# Fitting a nanobody to a GapS6a family protein

A glutamate sits on one helix of this target, with an asparagine beside it and a lysine one turn along. That mix of acid, amide and base marks the site on a GapS6a family protein from Gammaproteobacteria, and our binder is a 114-residue nanobody.

Target sequence, possibly a single domain: MDFLTSTVLSGVLYDILKHSAVLTIDNIKSGLKGWAINEVVTPALYNEISKLDLNDELNKRAIEKRINASDDLIALIKTIPRNTNTTNIEQTHYGTGHNVAGSVNIYNK

Starting nanobody: QVQLVESGGGLVQAEGSLRLSCLVSGDIPGNYSIGWYRQAPGKQREFVARIYSTGITIYADSVRGRFTISKDNSKKTLYLQMGSLQPEDTAVYYCRLWDGRDYWGQGTQVTVSS

Co-folded model of the target and the binder:
Amino acid sequence: MDFLTSTVLSGVLYDILKHSAVLTIDNIKSGLKGWAINEVVTPALYNEISKLDLNDELNKRAIEKRINASDDLIALIKTIPRNTNTTNIEQTHYGTGHNVAGSVNIYNK
Amino acid sequence: QVQLVESGGGLVQAEGSLRLSCLVSGDIPGNYSIGWYRQAPGKQREFVARIYSTGITIYADSVRGRFTISKDNSKKTLYLQMGSLQPEDTAVYYCRLWDGRDYWGQGTQVTVSS
């Protein structure tokens, strides 16, 4: 099962910033179609991305380095599989010193 | 415009329990995260737990299974239920909110005696 990676995410964020100069929940959701992104996960993802202080002057490598430096963002994207099916994101143990926990019901309603 | 006030700290014996509260006042629109950080004397501040406005929670490995973060939206209050406390949990605990701007409380002292 393929999960979202910092490499994929950095490419998506780079493209959004070059076209729109700003990141929003909506354009991130659109840029990650094909991944299990919904109304519960996308706002949390945006919240962590907003801490990275990204702008349209950064290249993909610089964006990826900032993503890789965020343990919380890495932990979150590792729970996002490829596809648009309903996904329950349950607590799983990661070897990064953080755990993603809670009952999350992901619905496209 | 957001203010965070922690309470519930104190002295507790090892293996004991304590519940911290963080009262949030002011306007918090839409999307945010809120959580707990702690700082022991002579150490860097470290992440403890976070809850996002949509309900997702994240915990540091050091507190997994012992601490539970929750929020009560009607009371605008964040909680940290701390169980199986150990002396290494001794620290000042801070509430933090991020909504695109960074807000910190003043902290509450937790001291765990052996």
């Amino acid at each position: 099962m393929d999960f979202l990676t910092s490499t994929v995410l950095s490419g998506v964020l780079y493209d959004i910033l070059k076209h729109s100069a700003v990141l929003t929940i909506d354009n991130i959701k659109s840029g990650l179609k094909g991944w299990a992104i919904n109304e519960v996960v996308t706002p949390a993802l945006y919240n962590e991305i907003s801490k990275l202080d990204l702008n349209d002057e950064l290249n993909k490598r610089a964006i990826e380095k900032r993503i890789n430096a965020s343990d919380d963002l890495i932990a979150l994207i590792k729970t996002i599989p490829r596809n648009t099916n309903t996904t329950n994101i349950e607590q799983t143990h990661y070897g990064t010193g953080h755990n993603v926990a809670g009952s999350v019901n992901i619905y496209n309603k | 415009q957001v203010q965070l006030v922690e309470s519930g700290g104190g002295l507790v014996q090892a293996e004991g329990s304590l519940r911290l509260s963080c009262l949030v006042s002011g306007d918090i629109p839409g999307n945010y995260s809120i959580g707990w950080y702690r700082q022991a004397p002579g150490k860097q501040r470290e992440f403890v737990a976070r809850i996002y406005s949509t309900g997702i929670t994240i915990y540091a490995d050091s507190v997994r299974g012992r601490f539970t973060i929750s929020k009560d939206n009607s009371k605008k209050t964040l909680y940290l239920q701390m169980g199986s406390l150990q002396p290494e949990d001794t620290a000042v605990y801070y509430c933090r909110l991020w909504d695109g701007r960074d807000y910190w409380g003043q902290g509450t002292q937790v001291t765990v005696s052996s």

Numbering runs sequentially along each chain, without an antibody scheme. Every structure and binding effect here is a computed prediction, not a measurement.

The glutamate is the target's Glu48, flanked by Asn47 and Lys51. The nanobody starts with CDR2 against it, while CDR1 and CDR3 touch the same helix. Each round mutates the running best and is compared with it.

## 1. What does histidine do at position 59?

Y59H puts a smaller ring in CDR2, where the nanobody's Tyr59 makes a backbone-to-backbone hydrogen bond with the target's Asn99.

Result: The mutation is predicted to strengthen binding and joins the running best. His59 has no lasting contact with the target, so the contacts do not explain the gain.

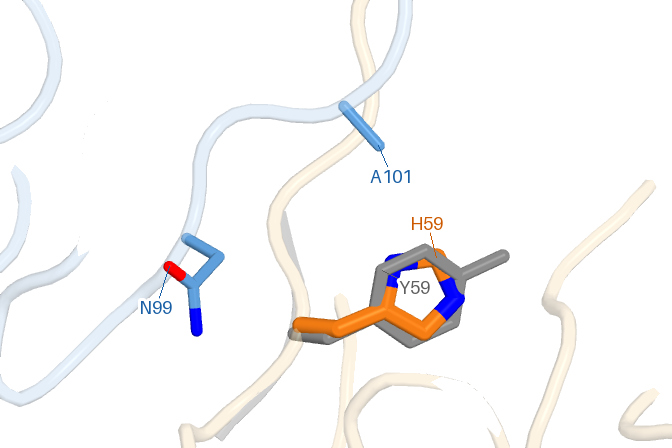
Y59H near the target's Asn99 and Ala101, with the old side chain gray, the new one orange and target residues blue. In every panel, a dashed line is a polar contact in that particular model; the discussion ignores those that don't recur across predictions.

## 2. How does a ring compare with serine at 33?

S33H enlarges a CDR1 serine that hydrogen-bonds to the target's Asn47.

Result: Predicted affinity decreases sharply, and Ser33 stays. The model cannot place the variant reliably. Histidine can form hydrogen bonds too, but its ring may be too bulky this close to the helix.

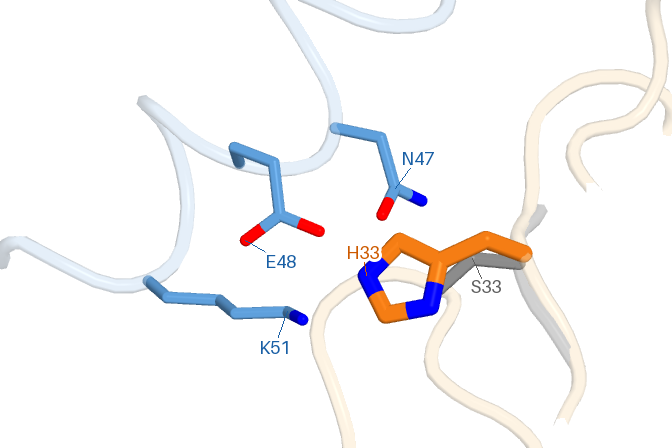
S33H overlaid on the earlier pose, beside the target's Asn47, Glu48 and Lys51.

## 3. What happens when all three CDRs change?

This round combines N31D, R50H, T54P and R96W. The nanobody's Asn31 and Thr54 hydrogen-bond to the backbone of the target's Pro43 and Val40, respectively. Its Arg50 forms salt bridges with the target's Glu48 and Asp72, and both Arg50 and Arg96 lie near the like-charged Lys51.

Result: The variant scores far below the running best and is dropped, with no dependable pose. Histidine is mostly uncharged and proline cannot donate a hydrogen bond, so both are suspects, but no single mutation can be blamed.

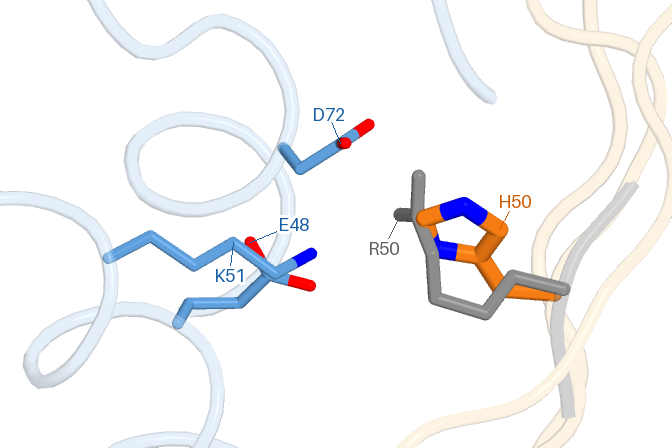
R50H overlaid on the earlier pose, with the target's Glu48, Lys51 and Asp72.

## 4. Arginine or lysine at 50?

R50K changes the shape of the positive CDR2 side chain that bridges the target's Glu48 and Asp72.

Result: Predicted affinity increases, and Lys50 is carried forward. It keeps the salt bridges, remains near Lys51 and now also rests against Asp72. The pose shifts, bringing the nanobody's framework residues Tyr37 and Phe47 onto Asp72, with a hydrogen bond from Tyr37. Lysine's smaller tip may let the framework settle closer.

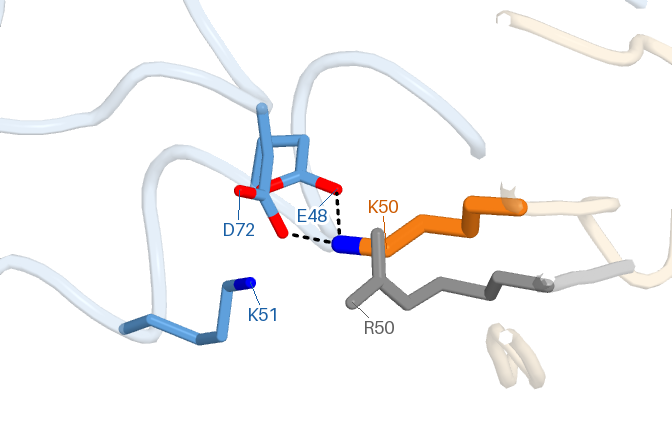
R50K among the target's Glu48, Lys51 and Asp72.

## 5. What does tryptophan do at 56?

I56W puts a large aromatic group in CDR2, where isoleucine leans on the target's Val40 and Val41.

Result: By the model, this variant is less likely to bind, so Ile56 remains. Trp56 still touches both valines and adds a hydrogen bond to the target's Thr79. The contacts do not account for the loss, though fitting the larger ring may carry a cost.

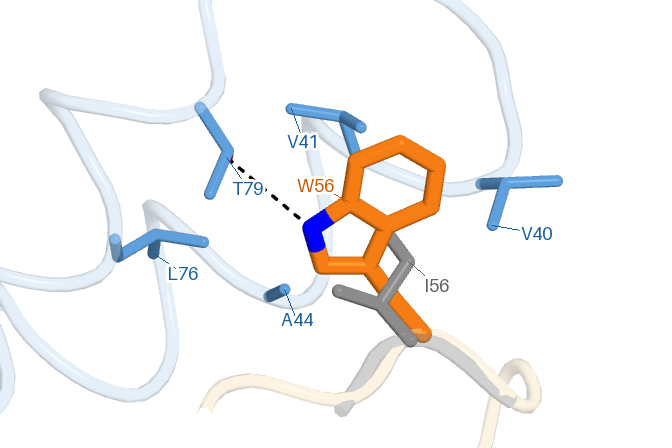
I56W with the target's Val40, Val41, Ala44, Leu76 and Thr79.

## 6. Does one carbon matter at 58?

I58V shortens a CDR2 side chain that, in the current pose, lies against the target's Asp72 and Leu76.

Result: The variant scores about level with the running best, which keeps Ile58. Valine holds on to Leu76 and trades Asp72 for Ala75, while the nanobody's Tyr37 loses its snug fit against Asp72. Either branched side chain seems to suit this patch.

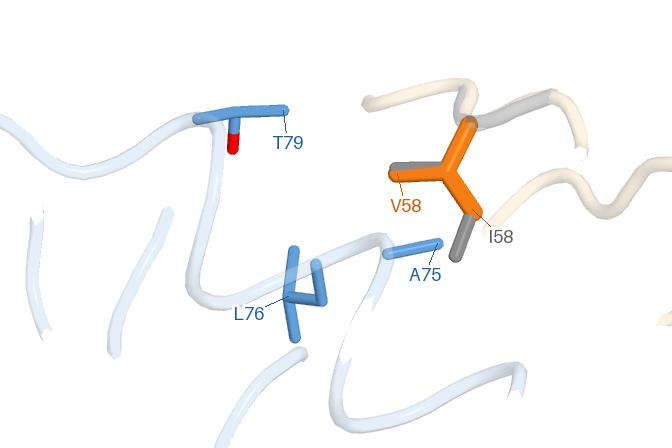
I58V by the target's Ala75, Leu76 and Thr79, with the old binder overlaid on the new pose.

## 7. What if CDR1 and CDR2 change together?

The mutations are Y32G, S33T, Y52R and I58L. The nanobody's Tyr32 grazes the target's Asn47, to which Ser33 hydrogen-bonds. Tyr52 nestles among Ala44, Asn47, Glu48 and Leu76 and hydrogen-bonds to Glu48, while Ile58 meets Asp72 and Leu76.

Result: The set is predicted to weaken binding greatly and is discarded. No convincing complex emerges. Arginine might pair with Glu48 but would fill the tyrosine's space differently, one possible cause among several.

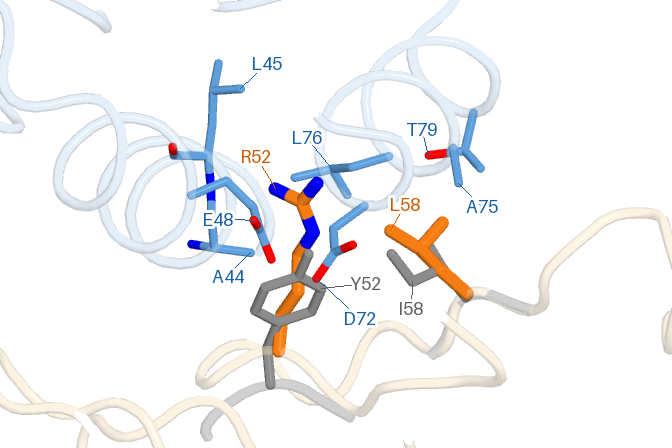
Y52R and I58L overlaid on the earlier pose, near the target's Ala44, Glu48, Asp72 and Leu76.

## 8. What does rearranging the charges do?

K50E, Y52K, T54I and R96Y arrive together. The nanobody's Lys50 pairs with the target's Glu48 and Asp72, Tyr52 bonds to Glu48, Thr54 bonds to the Val40 backbone, and Arg96 sits near Lys51.

Result: Predicted affinity falls steeply, leaving the running best unchanged. The pose is uncertain. A glutamate facing two acids would probably be repelled, and isoleucine lacks threonine's hydroxyl, but these effects are not separated here.

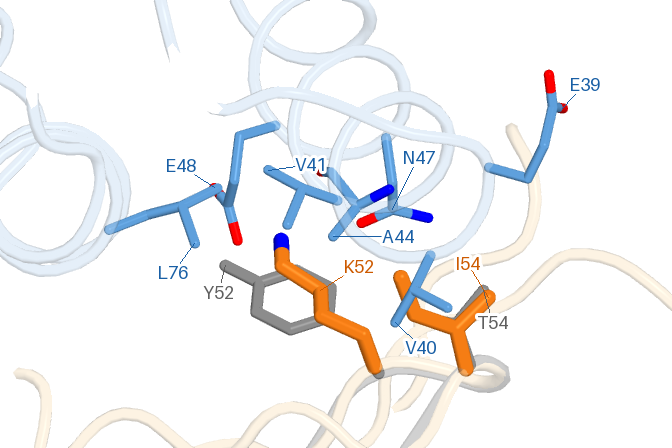
Y52K and T54I overlaid on the earlier pose, near the target's Val40, Ala44, Asn47 and Glu48.

## 9. Polar or nonpolar at 31?

N31V replaces the CDR1 asparagine that rests on the target's Pro43 and hydrogen-bonds to its backbone.

Result: The model finds this variant much less likely to bind, and Asn31 is retained. Val31 still touches Pro43, but the hydrogen bond is gone. The amide probably matters because it satisfies a backbone carbonyl, which valine's side chain cannot do.

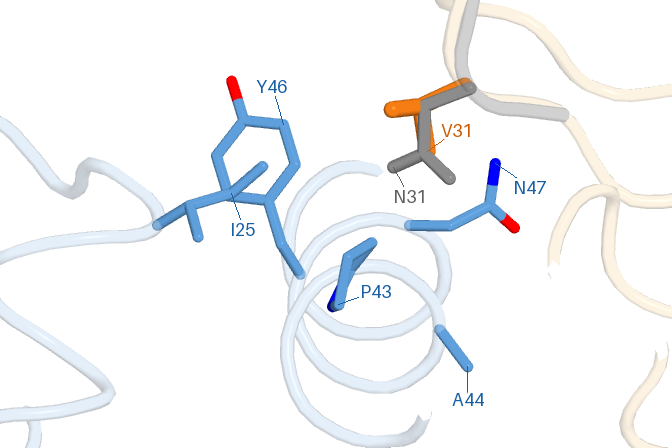
N31V beside the target's Ile25, Pro43, Ala44, Tyr46 and Asn47.

## 10. How does an aromatic fare at 58?

I58Y swaps the isoleucine touching the target's Asp72 and Leu76 for tyrosine.

Result: Tyrosine scores far below isoleucine and is not kept. The model settles on no clear arrangement. Since valine is tolerated, a plausible reading is that the space suits a compact side chain and the ring overfills it.

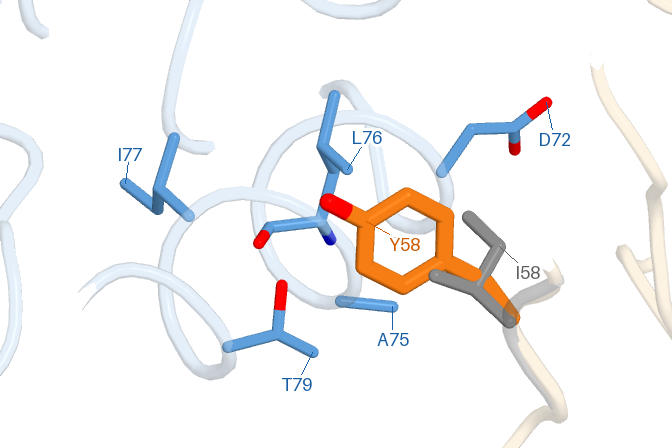
I58Y overlaid on the earlier pose, against the target's Asp72, Ala75, Leu76 and Thr79.

## 11. What does proline do at 52?

Y52P replaces the CDR2 tyrosine that contacts the target's Ala44, Asn47, Glu48 and Leu76.

Result: Predicted affinity decreases heavily, so Tyr52 stays. There is no trustworthy pose to inspect. Proline offers neither the broad aromatic face nor the hydroxyl, and it may also distort the loop.

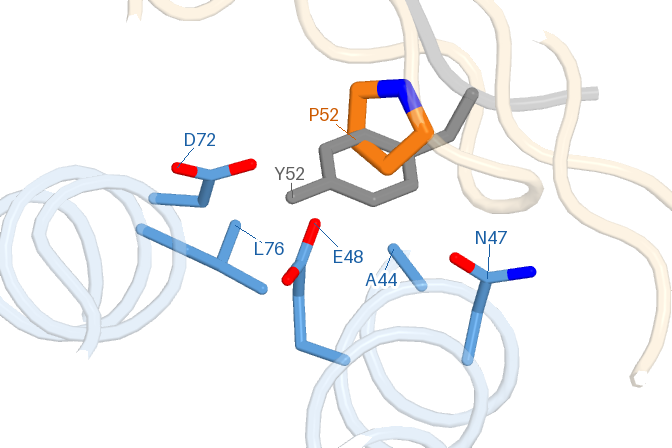
Y52P overlaid on the earlier pose, with the target's Ala44, Asn47, Glu48 and Leu76.

## 12. How much does the hydroxyl at 52 matter?

Y52F keeps the ring and removes only the hydroxyl from the residue that hydrogen-bonds to the target's Glu48.

Result: Even this small change is predicted to weaken binding severely, and it is set aside. The complex can no longer be modelled with confidence. The hydroxyl's bond to Glu48 is the likely missing piece, as a partly buried carboxylate needs polar partners.

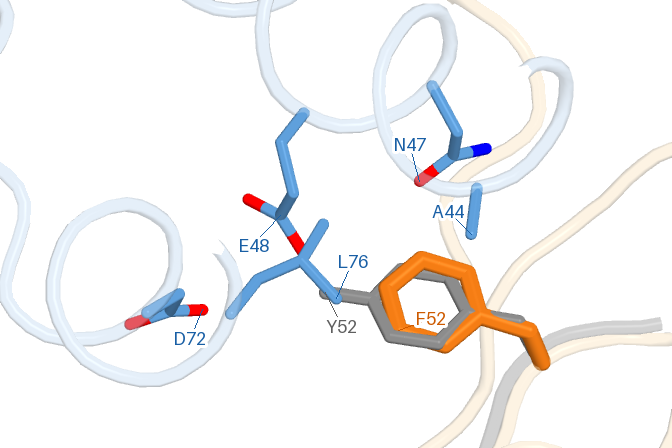
Y52F overlaid on the earlier pose, facing the target's Ala44, Asn47, Glu48 and Leu76.

## 13. What about an amide at 52?

Y52N puts a short polar side chain in place of the tyrosine that spans the target's Ala44, Glu48 and Leu76.

Result: The variant scores far below the running best, which stands. Its placement is again unresolved. Asparagine can donate a hydrogen bond but probably lacks the reach and surface. Together with Y52F, this suggests that ring and hydroxyl are both needed.

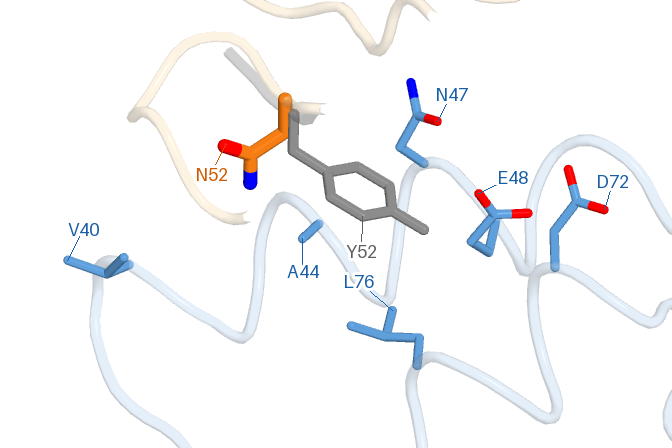
Y52N overlaid on the earlier pose, near the target's Ala44, Asn47, Glu48 and Leu76.

## 14. What does a polar side chain do at 58?

I58Q brings glutamine to the spot where isoleucine meets the target's Asp72 and Leu76.

Result: Binding becomes far less likely by the model, and Ile58 stays. No firm pose is found. Like tyrosine, glutamine is longer and more polar than isoleucine or valine, and either property could sit badly against Leu76.

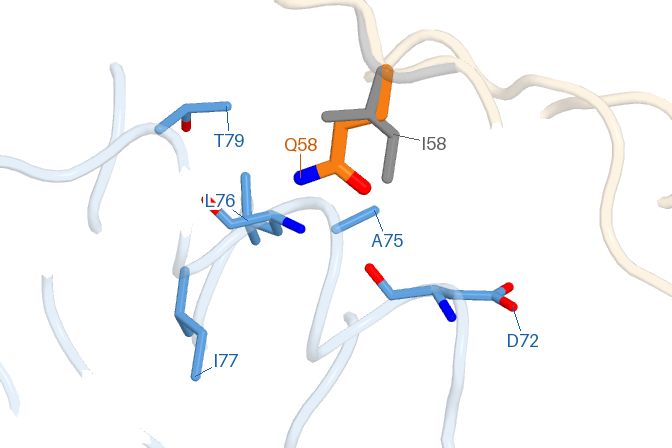
I58Q overlaid on the earlier pose, by the target's Asp72, Ala75, Leu76 and Thr79.

## 15. What if three CDR2 neighbours change along with CDR1?

This round makes P29S, I56L, T57F and I58V. The nanobody's Pro29 and Thr57 have no persistent target contacts. Its Ile56 touches the target's Val40 and Val41, and Ile58 touches Asp72 and Leu76.

Result: The combination is predicted to strengthen binding and becomes the running best. Leu56 lies on Val41 and Val58 on Leu76, Phe57 brushes the target's Thr96, Gly97, His98 and Asn105, and Ser29 stays clear. The pose shifts, so that the nanobody's Lys50 presses against Glu48 and its framework Asn73 meets the target's Tyr107 and Lys109. That wider footprint may explain the gain. No single mutation earns the credit, and I58V alone was neutral.

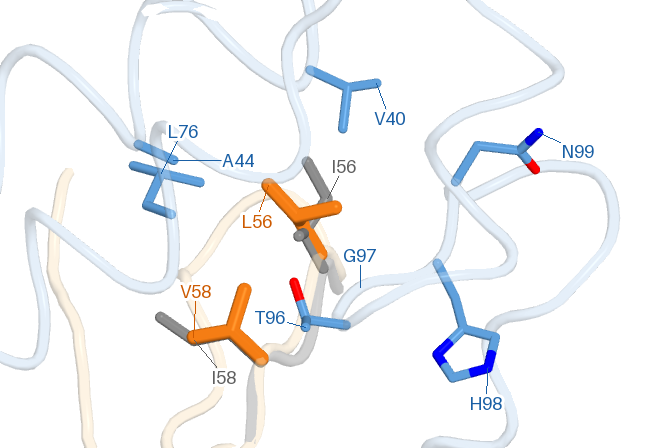
I56L and I58V near the target's Val40, Ala44, Leu76 and His98, with the old binder overlaid on the new pose.

## 16. How do more tyrosines affect CDR2?

The mutations are I51Y, T54N, L56Y and H59Y. The nanobody's Ile51 makes no regular target contact, while Thr54 bonds to the target's Val40 backbone and touches Pro43. Leu56 meets Val41, and His59 skims Ala75 and Thr96.

Result: Predicted affinity drops a long way, and none of these is kept. The model offers no reliable complex. Bulk at 56 and the return of Tyr59 echo rounds 5 and 1, but the cause cannot be pinned down.

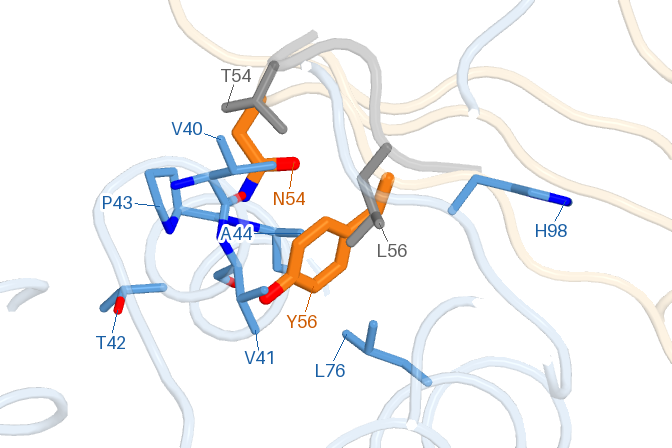
L56Y and T54N overlaid on the earlier pose, near the target's Val40, Val41, Pro43 and Leu76.

## The resulting design

The best design overall comes from round 15 and carries P29S, R50K, I56L, T57F, I58V and Y59H. It scores far above the start in predicted binding, with a confidently modelled interface.

Final nanobody: QVQLVESGGGLVQAEGSLRLSCLVSGDISGNYSIGWYRQAPGKQREFVAKIYSTGLFVHADSVRGRFTISKDNSKKTLYLQMGSLQPEDTAVYYCRLWDGRDYWGQGTQVTVSS

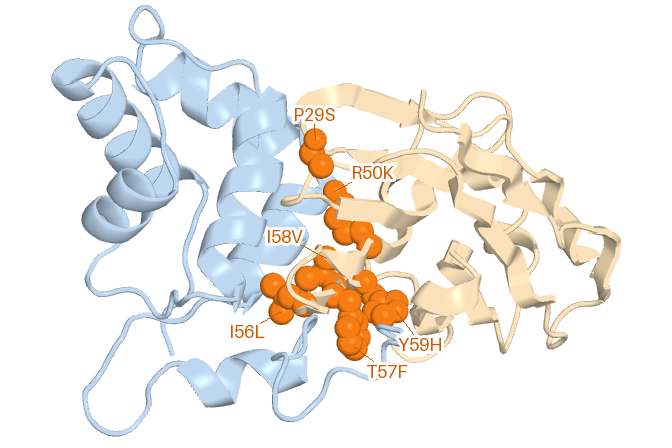
The whole final complex, with the target pale blue, the binder pale orange and side chains that differ from the start as orange spheres.

## What this target wants

The predictions favor precise polar partners around the target's Glu48. That means tyrosine at binder position 52, hydroxyl included, and lysine at 50 to bridge Glu48 and Asp72. In CDR1, they favor Asn31 bonding to the Pro43 backbone and a small Ser33 bonding to Asn47.

The binder's Thr54 also bonds to the target's Val40 backbone, though it is never tested alone. Its Trp98, never mutated, contacts Asn47, Ser50 and Lys51. The framework extends the interface, with Tyr37 and Phe47 at the target's Asp72, Asp61 pairing with Lys78, and Asn73 against the target's tail.

Over the target's Val41 and Leu76, the predictions favor modest aliphatic side chains: leucine or isoleucine at binder position 56, and valine or isoleucine at 58. Histidine is preferred to tyrosine at 59, for reasons the contacts leave open.

The changes to avoid, by the model, are replacing Tyr52, a nonpolar residue at 31, large rings at 33, 56 or 58, glutamine at 58 and, more tentatively, removing the positive charge at 50.